Target: dinitrogenase iron-molybdenum cofactor biosynthesis domain-containing protein, from Archaea.

Target sequence: MTGDKGRVAISATGASIEGEMDHHFGRCRCFAIAEGEHMLTIENTARDASEGAGVKAAQLMIDNRVDVVITGSLGPKASQVLEEAGIRSFVGISGKVADVLERYRKGRLEASSGDSRDRDVQRKDRDDSLRTH

Starting minibinder sequence: SPAGGVSIEAFEDENGRLGVVITVRGQRYVLPPDAPFSSESLMRWAARQLLERYRDPEIRRRIRRLARREIRRIRRLERAQ

A model of the two together, with the target as the first chain:
């Protein structure tokens, strides 16, 4: 089903959709938030936090009603906040924001450790290693 | 202060494309200058996202007012091309 009608946030280095993802969820420069054919970028105000940047960035996702987060790295506390909020995450992802969004929408976005179609059973088993390498 | 500001500013990127920055109580939201862009549609969608986030009636009223103003400006620019 689903095409994903939801809101997707991608950690990003700037407002350009032709720009690159930013690797770290909590300290990225901004988030590109897309829904349908539209996108805006929000400044990551959590980036400057001396502590708890990942948790604060996760709250920013909740406040903006994000359904899916795509990022390079995601700390365990931030991951827990996102999961408890029902926000799905893809980690280990890099590339241009536009390319990543397109691959997500085509169902081709995979964490580097595995295939998203089977991950909930095998690879996310108590090891919890969506990261990958 | 209890009310915090809401502002909308246009900017040009390094390629001359027009983007918009909306600031609400210090939080910046940027409409990308290089999106494939029905500028009016994007602005309406962005205003809706902000109205879903902010509940304060004064903030919401300012968001609506500024969004309408920006849409009118966008329409004028499109006619003047």
């Amino acid at each position: 089903m689903t095409g994903d009608k939801g809101r997707v946030a991608i950690s990003a280095t700037g407002a350009s959709i032709e720009g690159e993802m930013d690797h770290h969820f909590g300290r990225c420069r901004c988030f590109a938030i897309a829904e349908g054919e539209h996108m805006l970028t929000i400044e990551n105000t959590a980036r400057d936090a001396s502590e708890g940047a990942g948790v604060k960035a996760a709250q920013l996702m909740i406040d903006n009603r994000v359904d899916v987060v795509i990022t390079g790295s995601l700390g365990p506390k931030a991951s827990q906040v996102l999961e408890e909020a029902g926000i799905r995450s893809f980690v280990g992802i890099s590339g241009k924001v536009a390319d990543v969004l397109e691959r997500y929408r085509k169902g081709r976005l995979e964490a580097s450790s595995g295939d998203s179609r089977d991950r909930d059973v095998q690879r996310k088993d108590r090891d919890d290693s969506l990261r990958t390498h | 202060s209890p009310a915090g500001g809401v502002s909308i500013e246009a900017f040009e990127d390094e390629n001359g494309r027009l983007g918009v920055v909306i600031t609400v109580r210090g939080q910046r939201y940027v409409l990308p200058p290089d999106a494939p862009f029905s500028s009016e549609s994007l602005m309406r969608w962005a205003a809706r996202q902000l109205l879903e986030r902010y509940r304060d009636p004064e903030i919401r009223r300012r968001i609506r007012r500024l969004a309408r103003r920006e849409i009118r400006r966008i329409r004028r620019l499109e006619r003047a091309q």

None of these binders was made or tested; all structures and binding effects are predictions.

## Mutant 1: L42K

L42K, in the binder's first helix, ranked about level with the starting design, which remained the parent. Leu42 had rested against target His38, whereas the lysine only grazed it, and binder Ser41 lost its hydrogen bond to the same histidine. These contacts apparently contributed little in this background.

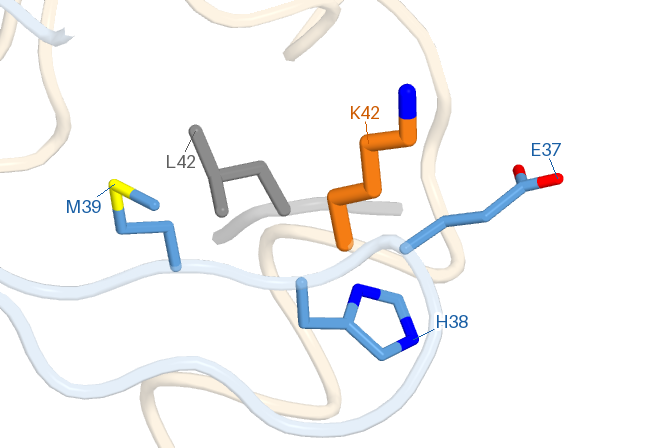
L42K beside target Glu37, His38 and Met39, with the old side chain in gray, the new one in orange and target residues in blue. The close-ups each come from a single predicted structure, whose polar contacts are dashed; the text goes by what most predictions agree on, which may be fewer bonds.

## Mutant 2: Q27K and P32A

Combining Q27K with P32A made predicted binding far weaker. In the parent, Gln27 on the third strand hydrogen-bonded to the backbone of target Glu43, and Pro32 in the following loop lay against target Ile17 and Met39. The mutant could not be placed reliably on the target, and the loss could not be assigned to either substitution. Neither was kept.

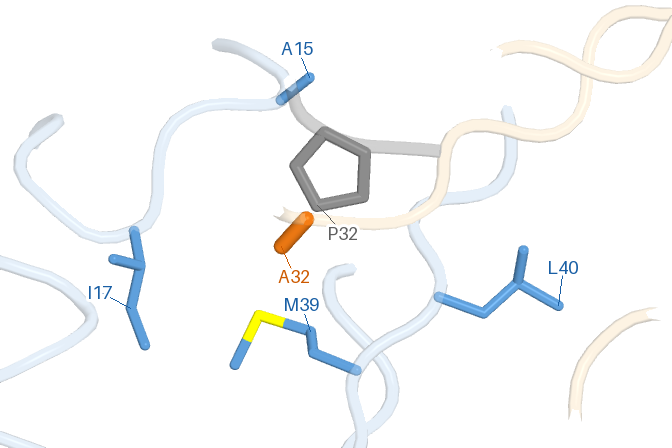
P32A with target Ala15, Ile17, Met39 and Leu40.

## Mutant 3: G26H and Y29N

The G26H and Y29N mutant came out far behind in the prediction and was dropped. Binder Gly26, in a loop, had only brushed target Glu43, while Tyr29 on the third strand packed against target Ile42. No dependable binding mode emerged. Losing the aromatic ring may have removed useful packing, or the loop may have needed glycine's flexibility.

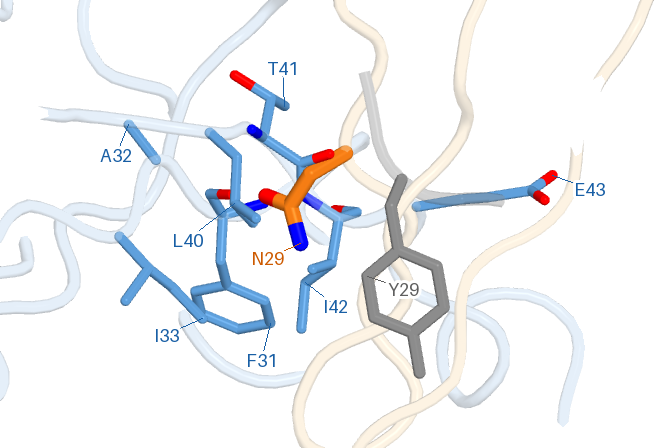
Y29N, overlaid on the parent's pose, with target residues including Ile33, Leu40 and Ile42.

## Mutant 4: L31M

L31M, on the third strand, was strongly disfavored by the calculation. Binder Leu31 had made a hydrophobic contact with target Leu40; with methionine, the arrangement of the complex became uncertain. Both side chains are nonpolar, so the branched shape of leucine probably mattered, and Leu31 stayed.

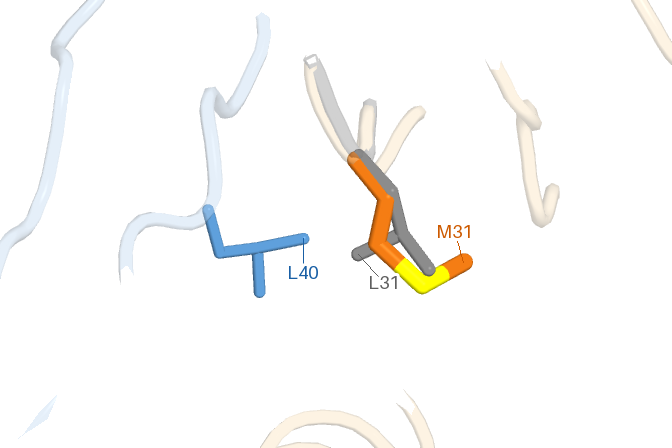
L31M next to target Leu40.

## Mutant 5: R62E

Predicted affinity increased with R62E, and this mutant became the parent. Position 62, in the binder's second helix, made no lasting target contact as either arginine or glutamate. Elsewhere, binder Arg55 no longer sat close to target Arg65. Less repulsion between positive charges may have helped, but no direct contact explained the gain.

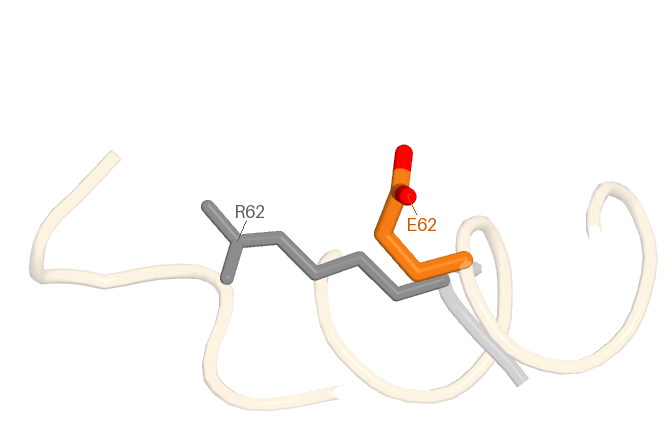
R62E, with no target residue near enough to be drawn.

## Mutant 6: P32W and D34L

The loop substitutions P32W and D34L together ranked worse than the parent and were not retained. Binder Pro32 had touched target Met39, while Asp34 hydrogen-bonded to target Ser16 and the backbone of Ile17 and Glu18. The new Trp32 hydrogen-bonded to the target backbone at Ala15 and Met39. Leu34 settled against target Ile17, Glu37, His38 and Met39, with a backbone hydrogen bond to Glu37.

The binder also shifted. Its Arg17 gained a salt bridge to target Glu18, but its Gln27 and Arg28 lost their hold on target Glu43. The new contacts may not have made up for loosening that end of the strand.

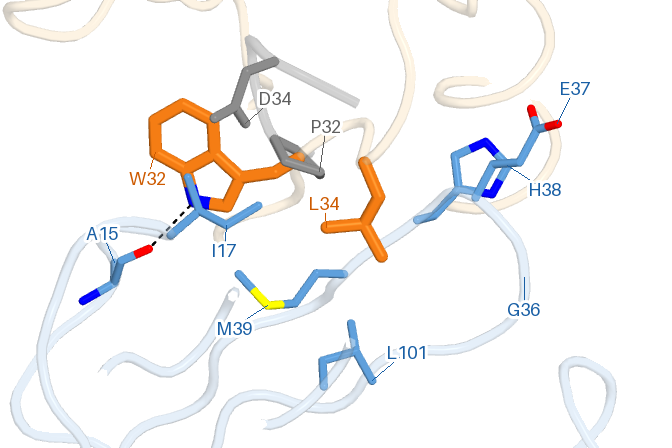
P32W and D34L, with the parent overlaid on the new pose, near target Ala15, Ile17, Glu37, His38 and Met39.

## Mutant 7: V30N and W45L

With V30N and W45L, predicted affinity decreased sharply, and the parent was kept. Val30, on the binder's third strand, had touched target Ala15 and paired its backbone with target Thr41. Trp45, in the first helix, had hydrogen-bonded to target Glu35 and covered Glu35, His38, Met39 and Leu40. The mutant had no trustworthy placement. Both substitutions reduced nonpolar surface, so either could have been responsible.

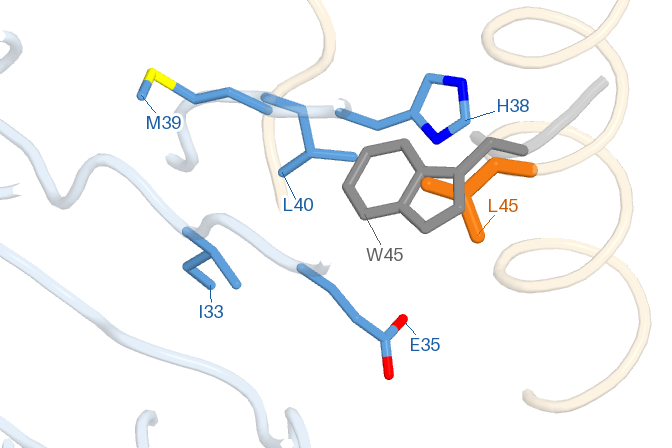
W45L, overlaid on the parent's pose, with target Ile33, Glu35, His38, Met39 and Leu40.

## Mutant 8: V30A and P33E

V30A with P33E was disfavored by the calculation and set aside. Binder Ala30 kept the backbone hydrogen bond to target Thr41 but lost valine's contact with target Ala15. Loop position 33 had no consistent target contact before or after, and binder Arg55 again approached target Arg65. Reduced packing, a more flexible loop or charge repulsion could each have contributed.

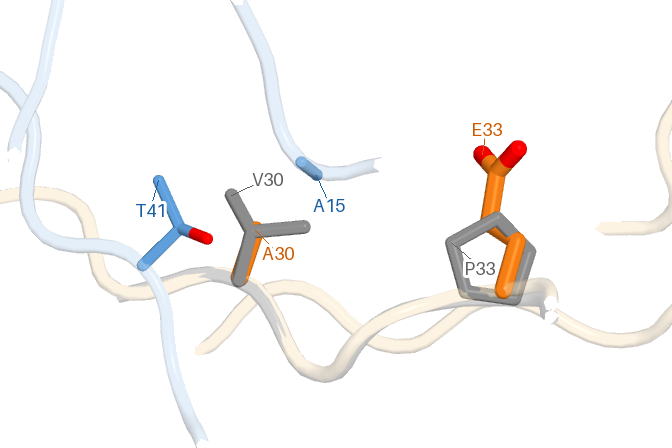
V30A and P33E with target Ala15 and Thr41.

## Mutant 9: D34G and F37Y

The loop pair D34G and F37Y ranked far worse and was discarded. Binder Asp34 had hydrogen-bonded to the target's Ser16 to Glu18 stretch, and Phe37 had leaned on target Glu37, His38 and Met39. Neither replacement held a steady contact, and the salt bridge from binder Arg53 to target Asp63 disappeared too. Glycine may have loosened the loop, or the tyrosine hydroxyl may have fitted poorly.

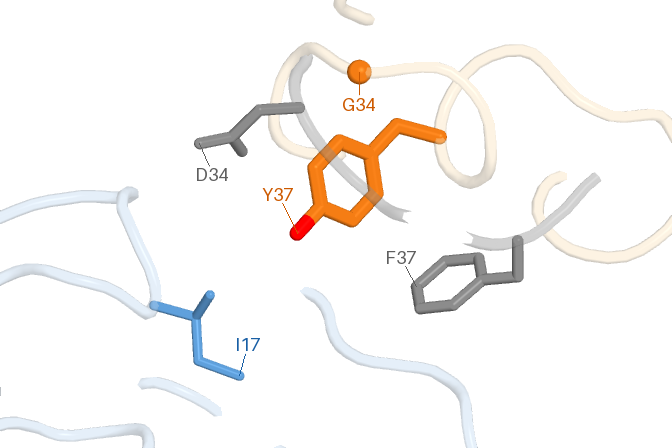
D34G and F37Y, with the parent overlaid on the new pose and target Ile17 drawn.

## Mutant 10: R28Y

Predicted binding was much weaker with R28Y, so the arginine stayed. On the binder's third strand, Arg28 had lain against target Glu43 and shared a backbone hydrogen bond with it. The tyrosine mutant gave no reliable complex to inspect. A flexible, positive side chain plausibly suited this acidic neighbor better than a rigid ring, although no salt bridge had been seen there.

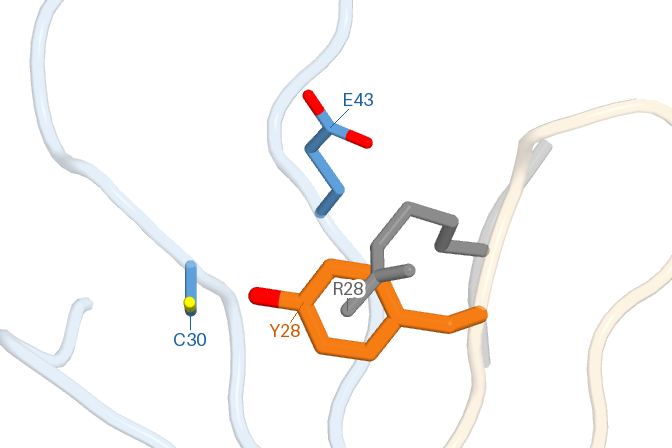
R28Y with target Cys30 and Glu43.

## Mutant 11: V30H and P36W

V30H plus P36W came out well behind the parent in the prediction and went no further. Binder Val30 had fitted against target Ala15 beside the backbone pairing with target Thr41, while loop residue Pro36 scarcely reached target Ile17. The mutant's position on the target was unresolved. Either larger ring could have caused crowding.

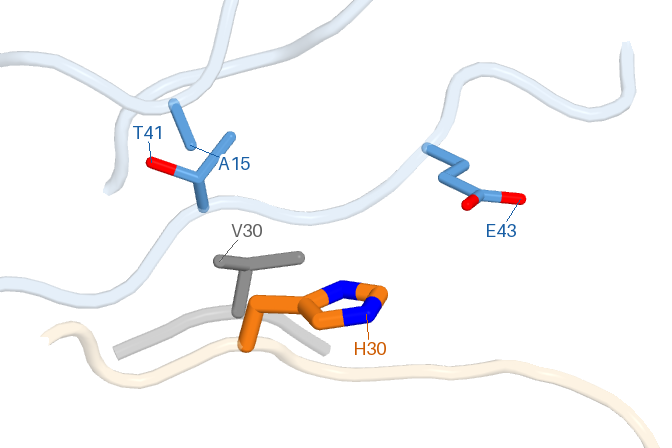
V30H with target Ala15, Thr41 and Glu43.

## Mutant 12: L42K and Q49M

L42K and Q49M, both in the first helix, greatly increased predicted affinity, and the pair was carried forward. Binder Gln49 had hydrogen-bonded to target Arg7, whereas Met49 nestled among target Arg7, Ile33, Leu40 and Asn64. Lys42 gave up leucine's packing and only skimmed target His38 and Met39. Binder Tyr29 gained contact with target Leu40 and a hydrogen bond to Asn64, while binder Pro32 and Asp34 let go of target Met39 and Ser16, respectively.

Because L42K alone had been neutral in the starting design, Q49M was the likelier cause. Its flexible, nonpolar side chain seemed to fill a hydrophobic patch that glutamine had left unused.

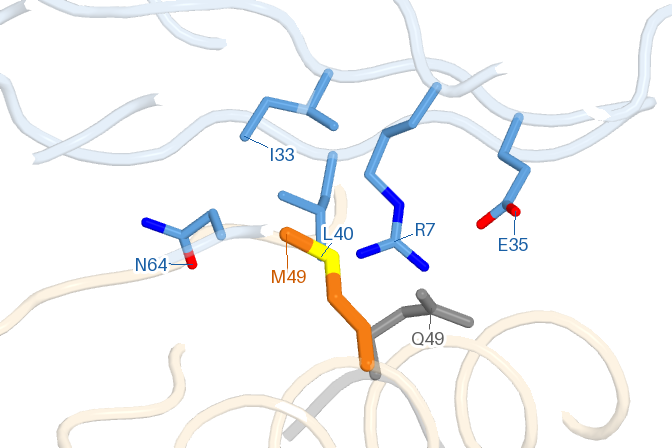
Q49M with target Arg7, Ile33, Glu35, Leu40 and Asn64.

## Mutant 13: S38I and K42L

S38I with the reversion K42L was favored by the calculation and became the new parent. Binder Leu42 regained the packing against target His38 that lysine had largely lost. Binder position 38, in a loop, made no persistent target contact as serine or isoleucine. The restored packing might have helped, but leucine and lysine had ranked alike in mutant 1, so an indirect effect of Ile38 was also possible.

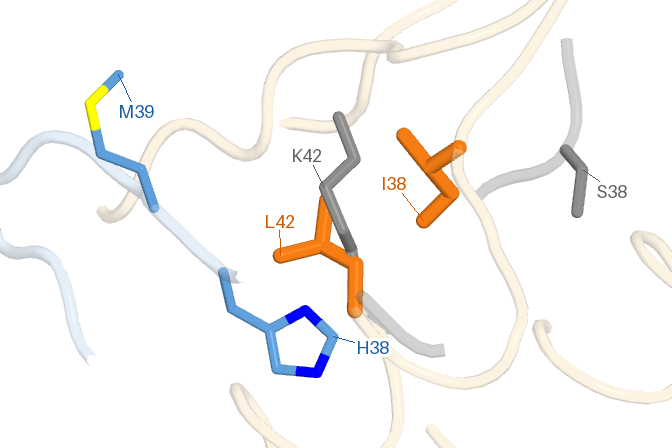
S38I and K42L with target His38 and Met39.

## Mutant 14: E52Q

E52Q, in the first helix, left predicted binding essentially unchanged and was not adopted. Binder Glu52 had formed a salt bridge with target Arg7 and rested against target Arg65. Glutamine hydrogen-bonded to Arg7 instead, kept the packing and added a backbone hydrogen bond with Arg65. Neutral polar contacts apparently could stand in for the charge pair.

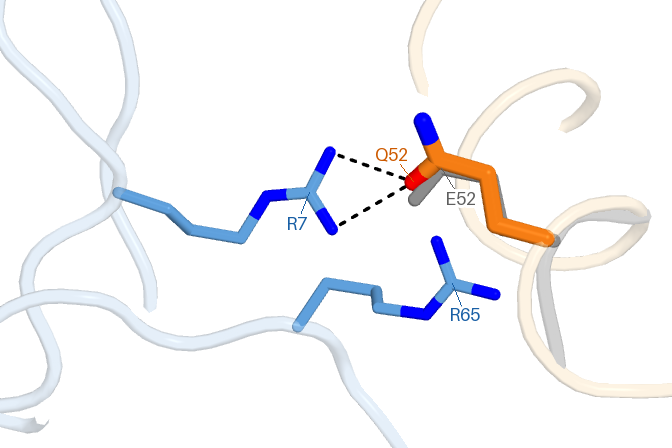
E52Q with target Arg7 and Arg65.

## Mutant 15: W45F

W45F came out about even in the prediction, and the parent kept its tryptophan. At this first-helix position, phenylalanine still covered target Glu35, His38 and Leu40, but lost the Met39 contact and the hydrogen bond to Glu35. Binder Arg48 formed a salt bridge with Glu35 while nearing the like-charged target Arg7, and binder Pro32 replaced Tyr29 against Leu40. A smaller aromatic ring seemed sufficient, perhaps helped by these adjustments.

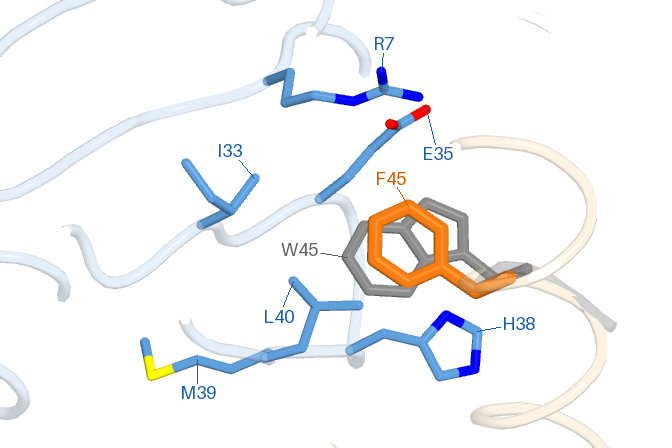
W45F with target Arg7, Ile33, Glu35, His38, Met39 and Leu40.

## Mutant 16: E14Q

The calculation neither favored nor disfavored E14Q, and the parent stood. Glu14, in a binder loop, had made only glancing contact with target Ser16, and glutamine made no regular contact. The position was probably too peripheral for its charge to matter.

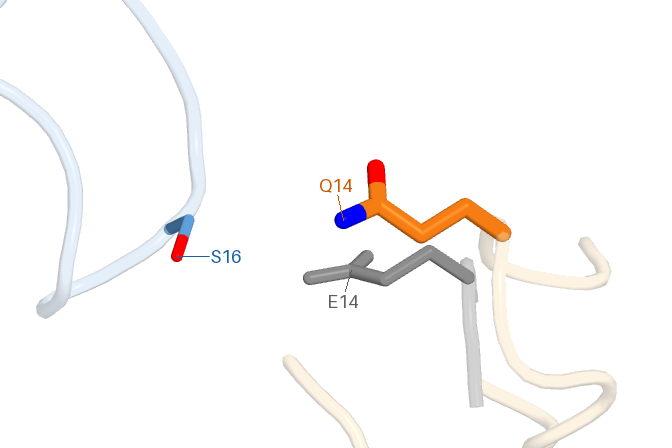
E14Q with target Ser16.

## The final design

The best design was mutant 13, which differed from the start by S38I, Q49M and R62E. It ranked far better than the starting design, and its interface was predicted with confidence.

Final sequence: SPAGGVSIEAFEDENGRLGVVITVRGQRYVLPPDAPFISESLMRWAARMLLERYRDPEIRREIRRLARREIRRIRRLERAQ

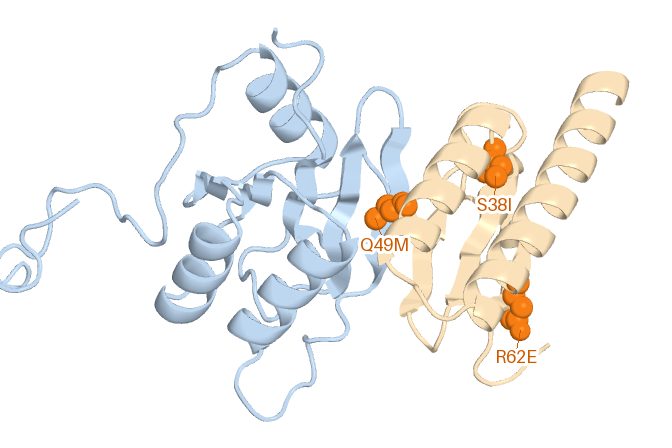
The final complex, with the target in pale blue, the binder in pale orange and the side chains from S38I, Q49M and R62E as orange spheres.

## What the target wants from a binder

The predictions favored a binder strand, residues 27 to 31, paired with the target backbone at Thr41 and Glu43. The clearest side-chain preferences were arginine at 28, beside target Glu43, and leucine at 31, against target Leu40. Aromatic Tyr29 and compact, nonpolar Val30 also appeared useful, though both were changed only in double mutants.

On the binder's first helix, the predictions favored methionine at 49, reaching target Ile33 and Leu40. Position 45 accepted either tryptophan or phenylalanine, and position 52 either glutamate or glutamine facing target Arg7. Binder Leu42 against target His38 and the salt bridge from binder Arg53 to target Asp63 completed this surface. Outside the direct contacts, glutamate was favored over arginine at 62.

The calculations argued against tyrosine at 28 and even the conservative methionine at 31. They also disfavored every double mutant that altered the strand or replaced Pro32 or Asp34, including one that gained loop contacts while losing the strand's pairing with target Glu43.